The target was a bacterial PIN domain-containing protein with the sequence: MAFLLDSNIIIYSYSSEYEYLRALIVDESCIVSEISRVEVLGYHKLKKEEEKYVKDVFKYAPIIVPDEDVFDRAIEIRKKYNLKLGDSLIAATASVHDLEIYTRNLGDFERVIGLKCFNPIH

The starting binder was a nanobody with the sequence: EVQLVESGGGLVQPGGSLTLSCAASGFTFSLNTMAWYRQAPGKKRELVAGINRYGDIEYMDSVKGRFTISRDNAKNSVYLQMNSLRAEDTAVYYCATIQSRGYESRGRSDTLWGQGTLVTVSS

Modelled complex:
């Protein structure tokens, strides 16, 4: 089953403490979003070596560009469940594309009815 | 052991009404999202309506205004009131509870299902 990475999982996978997450990133079922590319690569304190690593993740992983259906669903999710903008867009992407979300933040995403959530942290 | 037992299905004419019930046990009902899914022959199972622990409700577009989901935490039960039924509503209806998974529970299903109750809408 295909799964969508939350932005924070991508960030964690850089560190040696969470190196096991890199197996997820190279998995054939792994999908990322352009929303996550903006969130991660646009972070103002991103260090040079982290940036190099993250650019490779987004270069090789299958990536979804949000479309009008995703934005419409994100509007509904944000209004109904009071999620932050980025989380609403990630949840909407998973909803529209029938993907499981891999996230450490189960509490926010599991509120959205119908979403499948998995916390990959050991 | 989680058990979800649906009832209330049957044969009904177009424009008619049915109430589906689901009795739940084996988990803390009030803390879980409850949902109704349906599956027509040759189609994949689809979310019809859901209600989370906060009382937020979702409906699929084609049933909005016709179906009403509700829950009774004192009776560990979830209900689906179906009005203005159409032939396209014909399906097996499943009660479900949606569960988050983590690394330690990675082998568990994300959704636990009842056995289903058949709804047939026919002239």
């Amino acid at each position: 089953m295909a799964f969508l990475l939350d932005s924070n999982i991508i960030i964690y996978s850089y560190s040696s403490e969470y190196e096991y997450l890199r197996a997820l990133i190279v998995d054939e079922s792994c999908i990322v979003s352009e929303i996550s590319r903006v969130e991660v690569l646009g972070y103002h304190k991103l260090k040079k070596e982290e940036e190099k690593y993250v650019k490779d993740v987004f270069k090789y992983a299958p990536i979804i560009v949000p479309d009008e259906d995703v934005f419409d669903r994100a509007i509904e999710i944000r209004k109904k469940y009071n999620l932050k903008l980025g989380d609403s867009l990630i949840a909407a992407t998973a909803s529209v594309h029938d993907l499981e979300i891999y996230t450490r933040n189960l509490g926010d995403f599991e509120r959205v009815i119908g979403l499948k959530c998995f916390n990959p942290i050991h | 052991e989680v058990q979800l037992v649906e009832s209330g299905g049957g044969l009904v004419q177009p424009g008619g009404s049915l109430t589906l019930s689901c009795a739940a046990s084996g988990f803390t009902f009030s803390l879980n999202t409850m949902a109704w899914y349906r599956q027509a022959p040759g189609k994949k199972r689809e979310l019809v309506a859901g209600i989370n622990r906060y009382g937020d409700i979702e409906y699929m577009d084609s049933v909005k205004g016709r179906f009403t989901i509700s829950r009774d935490n004192a009776k560990n039960s979830v209900y689906l009131q179906m009005n203005s039924l159409r032939a396209e509503d014909t399906a097996v209806y499943y009660c479900a509870t949606i569960q988050s998974r983590g690394y330690e529970s990675r082998g568990r299903s994300d959704t636990l299902w009842g056995q289903g109750t058949l709804v047939t809408v026919s002239s």

The site combined the target's helical residues R73, E76, K80 and Y81 with its strand residue E100 and a C-terminal stretch from L106 to H122. It mixed charged side chains with hydrophobic ones such as I113 and F118. Structures and outcomes were computed rather than measured, so every effect on binding is a prediction.

Round 1 introduced D56I in CDR2, and predicted binding was much weaker than for the starting design, which remained the baseline. The aspartate had rested against target Y81 and formed a salt bridge with target R111. Isoleucine cannot pair with a charge, which may have mattered in this background, but the variant could not be placed reliably on the target.

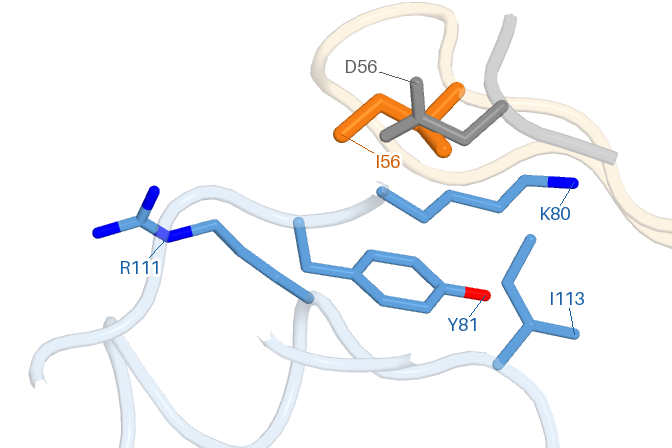
D56I is shown with the old side chain in gray, the new one in orange, and target K80, Y81, R111 and I113 in blue. Each close-up shows one of several predicted models, with close polar atoms joined by dashes; the discussion ignores those that don't recur across predictions.

In round 2, T111I in CDR3 gave stronger predicted binding and entered the baseline. Neither threonine nor isoleucine made a persistent contact with the target at this stage, so the contacts did not explain the gain.

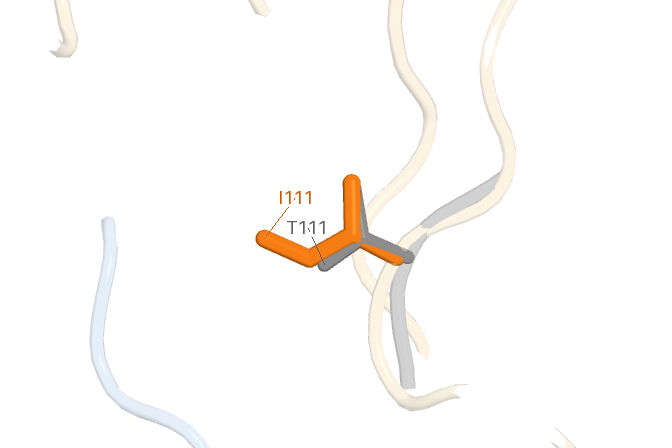
T111I is shown with no target residue near enough to be drawn.

Round 3 combined I57L/S100D, in CDR2 and CDR3, and predicted binding became far weaker. Binder I57 had hydrogen-bonded to target K80 through its backbone, an interaction leucine could in principle keep. Binder S100 had touched target L106 and hydrogen-bonded to target E110, where an aspartate would bring two negative charges together. No dependable complex emerged to distinguish these effects.

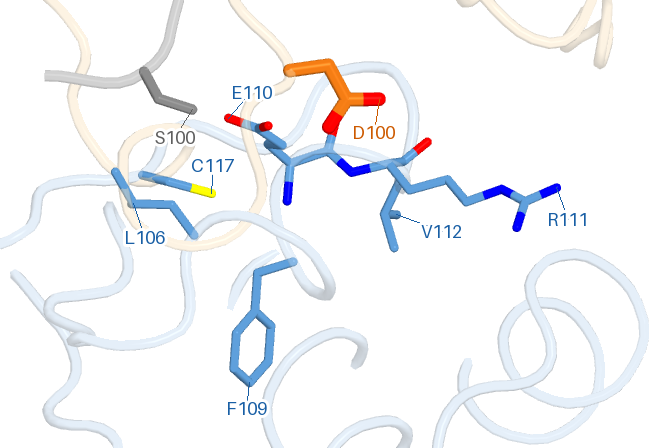
S100D is overlaid on the earlier design's pose, near target L106, E110 and C117.

With N52A/S100M in round 4, predicted binding was again much weaker. The alanine gave up a CDR2 hydrogen bond to the backbone of target R111 and offered less surface to target I113, while methionine replaced the small hydroxyl that had engaged target E110. Either change could have accounted for the variant's uncertain placement.

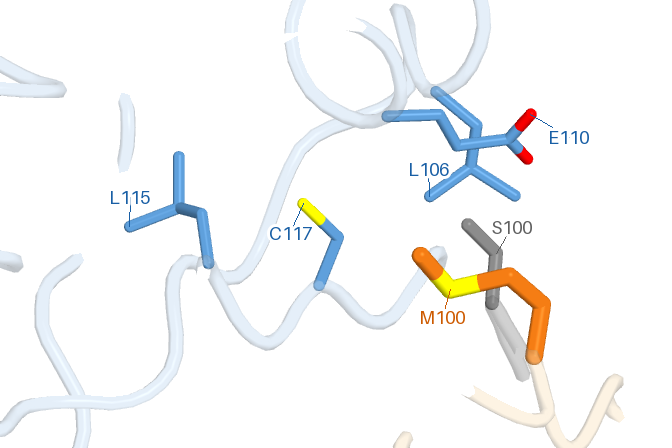
S100M is shown with target L106, E110, L115 and C117.

Round 5 repeated D56I, now alongside binder I111, and returned far weaker predicted binding. The salt bridge to target R111 was again forfeited, and no reliable binding mode was found.

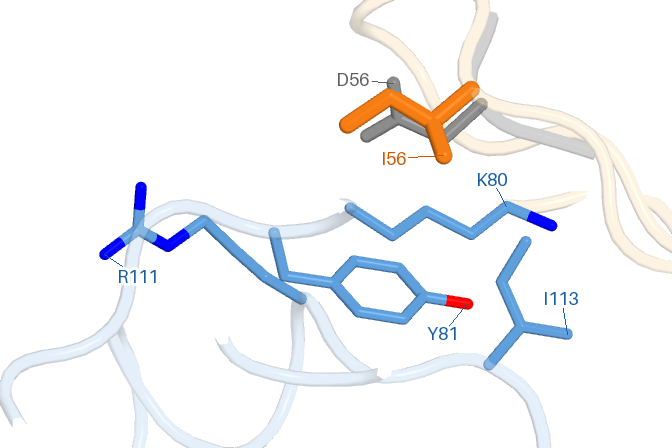
D56I is shown beside target K80, Y81, R111 and I113.

S100D alone, in round 6, made predicted binding much weaker and left the complex ill-defined. This mutation was therefore sufficient for a loss like that of round 3, plausibly because it turned a hydrogen bond with target E110 into repulsion.

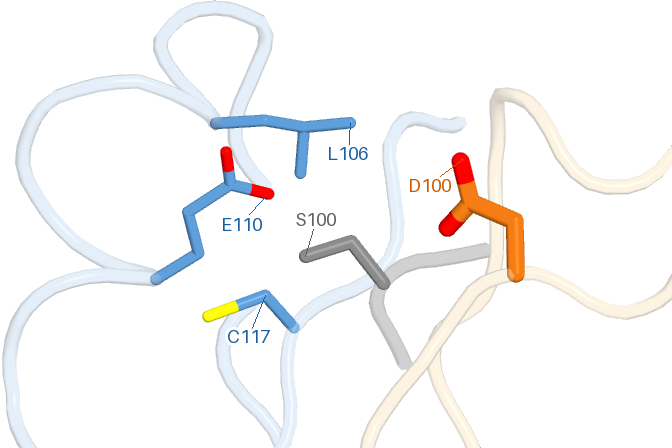
S100D is superimposed on the earlier design's pose, with target L106, E110 and C117.

Round 7 tested T33Q/D56I, and predicted binding was far stronger, so both mutations were carried forward. In CDR1, glutamine kept the threonine's contact with target I113 and, with its longer reach, added a hydrogen bond to the backbone of target G114. Binder I56 lost the salt bridge but lay against target K80 and Y81, whose aliphatic stem and aromatic ring suit a nonpolar partner. Comparison with round 5 showed that T33Q made the difference, perhaps by anchoring an arrangement in which isoleucine could fit. Whether D56I itself helped was unresolved.

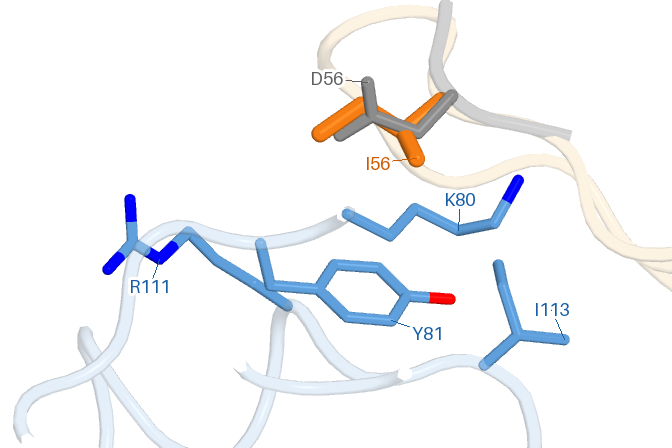
D56I is shown among target K80, Y81, R111 and I113.

Much weaker predicted binding followed E58Y/Y103S in round 8. In CDR2, E58 had formed a salt bridge with target R73 and a hydrogen bond with target Y81. In CDR3, Y103 had paired backbone to backbone with target N119 and leaned on target H122. The variant, which could not be positioned with confidence, lacked both the charge at one position and the ring at the other, so neither could be singled out.

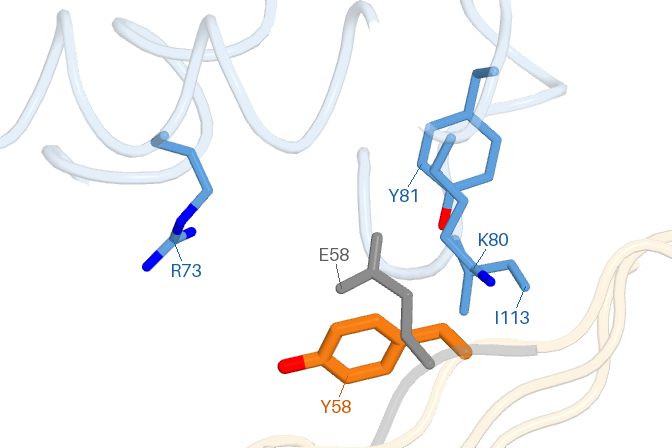
E58Y is shown with target R73, K80, Y81 and I113.

Round 9 brought Y54Q/R106N, for which predicted binding was far weaker. Glutamine in CDR2 still lay against target R111, as tyrosine had, whereas the short asparagine in CDR3 lost the arginine's contact with target F118. That loss was a plausible cause, though it was not tested separately.

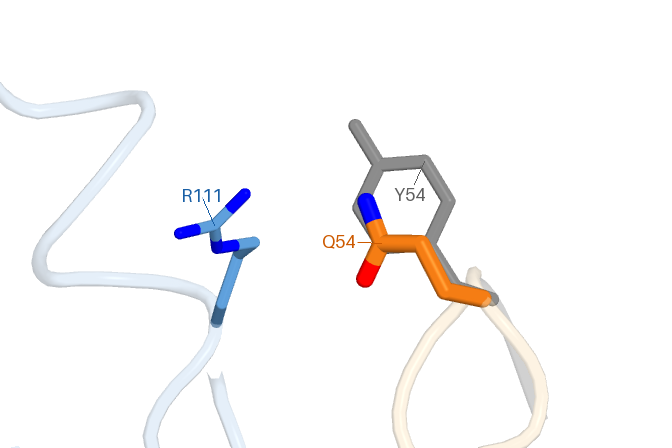
Y54Q is shown next to target R111.

Y54E/G102P, in round 10, yielded stronger predicted binding and became the baseline. Binder E54 preserved the contact with target R111 and added a salt bridge to it. In CDR3, glycine had only grazed target F118 and N119, whereas proline settled against target L106 and may have stiffened the loop. Binder Q33 also gained hydrogen bonds to the backbone of target E110 and V112, although binder E58 now lay near the like-charged target E76. The gain could be credited only to the pair.

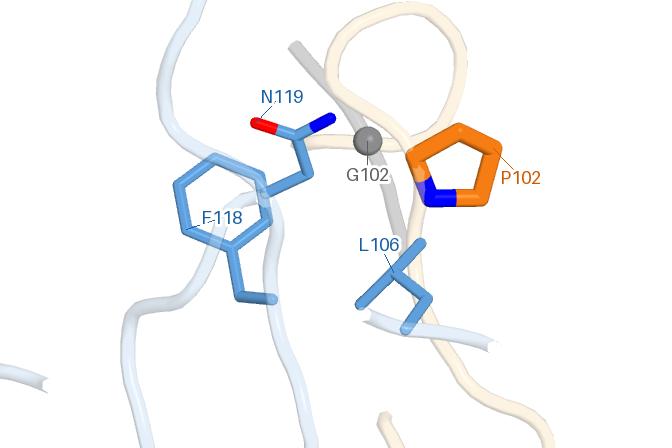
G102P is shown with target L106, F118 and N119.

In round 11, E58A/P102F left predicted binding much weaker. Alanine touched only target I113, abandoning R73, K80 and Y81, and phenylalanine met target G107 instead of L106. The binder shifted and formed new contacts, including a salt bridge from its R108 to target E100, but these apparently did not repay the losses, which included the bond from binder Q33 to target V112.

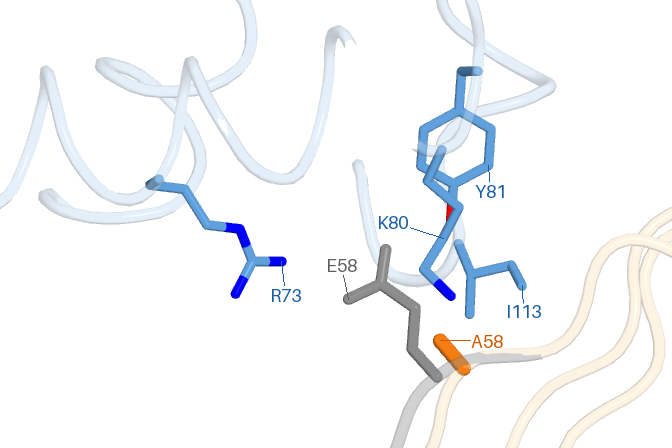
E58A is shown beside target R73, K80, Y81 and I113.

The single mutation of round 12, Y103R, produced far weaker predicted binding. In the baseline, the tyrosine lay along target P120, I121 and H122 while its backbone bonded to target N119. Arginine merely brushed target G107. The hydrogen bond from binder S100 to target E110 and the salt bridge from binder R101 to target E100 also disappeared, suggesting that the ring had helped seat the surrounding loop.

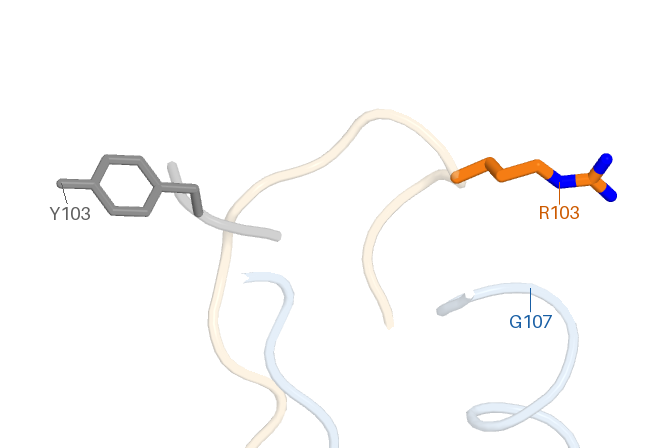
Y103R is shown near target G107, with the old binder laid onto the new pose.

Round 13 made Q33E/E54Y, and predicted binding was much weaker, with no trustworthy placement. Glutamate lacks the amide hydrogens that binder Q33 presumably donated to the target backbone, and tyrosine could not keep the salt bridge to target R111. Since earlier baselines had tolerated Y54, Q33E seemed the likelier cause.

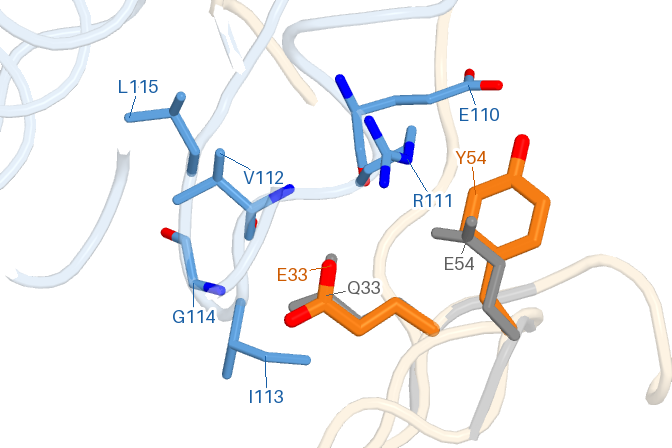
Q33E/E54Y is overlaid on the earlier design's pose, with target residues E110 through L115.

For E54F/I111T in round 14, predicted binding proved far weaker. Phenylalanine stayed against target R111 but offered it no countercharge. Binder I111, which by now rested on target K116, gave way to a threonine that scarcely reached it. Both losses may have contributed, as may the vanished bond from binder Q33 to target V112.

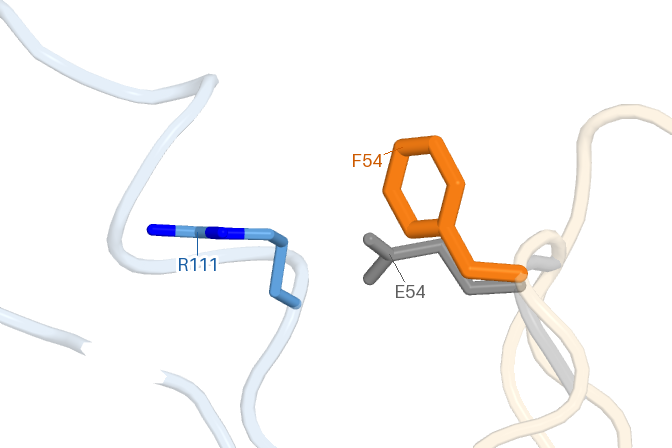
E54F is shown next to target R111.

Round 15 placed G50M in CDR2, with much weaker predicted binding as the result. The glycine had been in marginal contact with target I113. A long side chain may have crowded this spot, but the modeled complex was too uncertain to confirm it.

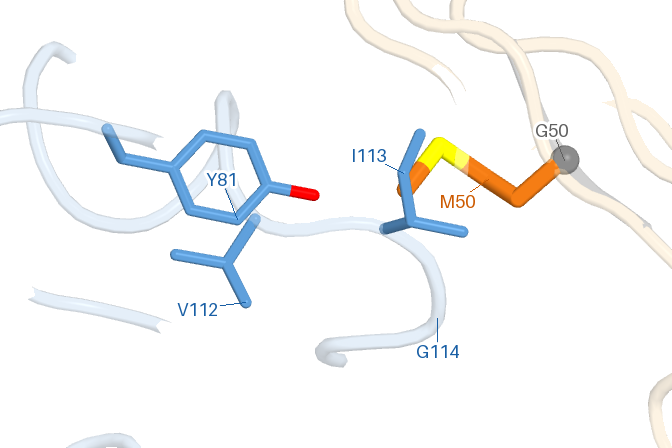
G50M is laid onto the earlier design's pose, near target Y81, V112, I113 and G114.

The best design was thus that of round 10, carrying T33Q/Y54E/D56I/G102P/T111I. Its interface was modeled with confidence, and its predicted binding was far stronger than at the start. Its sequence was: EVQLVESGGGLVQPGGSLTLSCAASGFTFSLNQMAWYRQAPGKKRELVAGINREGIIEYMDSVKGRFTISRDNAKNSVYLQMNSLRAEDTAVYYCATIQSRPYESRGRSDILWGQGTLVTVSS

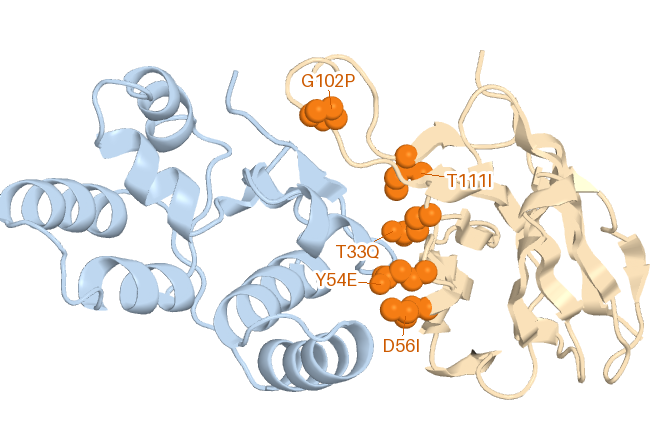
The whole final complex is shown with the target in pale blue, the binder in pale orange, and side chains that differ from the start as orange spheres.

Overall, the predictions favored a binder that hydrogen-bonded to the target's exposed backbone, through amide side chains at binder positions 33 and 52 and through the main chain at 101 and 103. They favored glutamates at 54 and 58, facing target R111 and R73, and retained an arginine at 101 facing target E100. The preferred packing came from an aromatic ring at binder position 103, with proline at 102, arginine at 106 and isoleucine at 111, although the evidence at 52, 54, 58, 102 and 106 came only from paired mutations, and 101 was never varied. Isoleucine at 56 was favored only together with Q33. Small residues appeared to suit binder positions 50 and 100, and the predictions argued against bulk at 50, arginine at 103, and negative charge at 100 and probably at 33.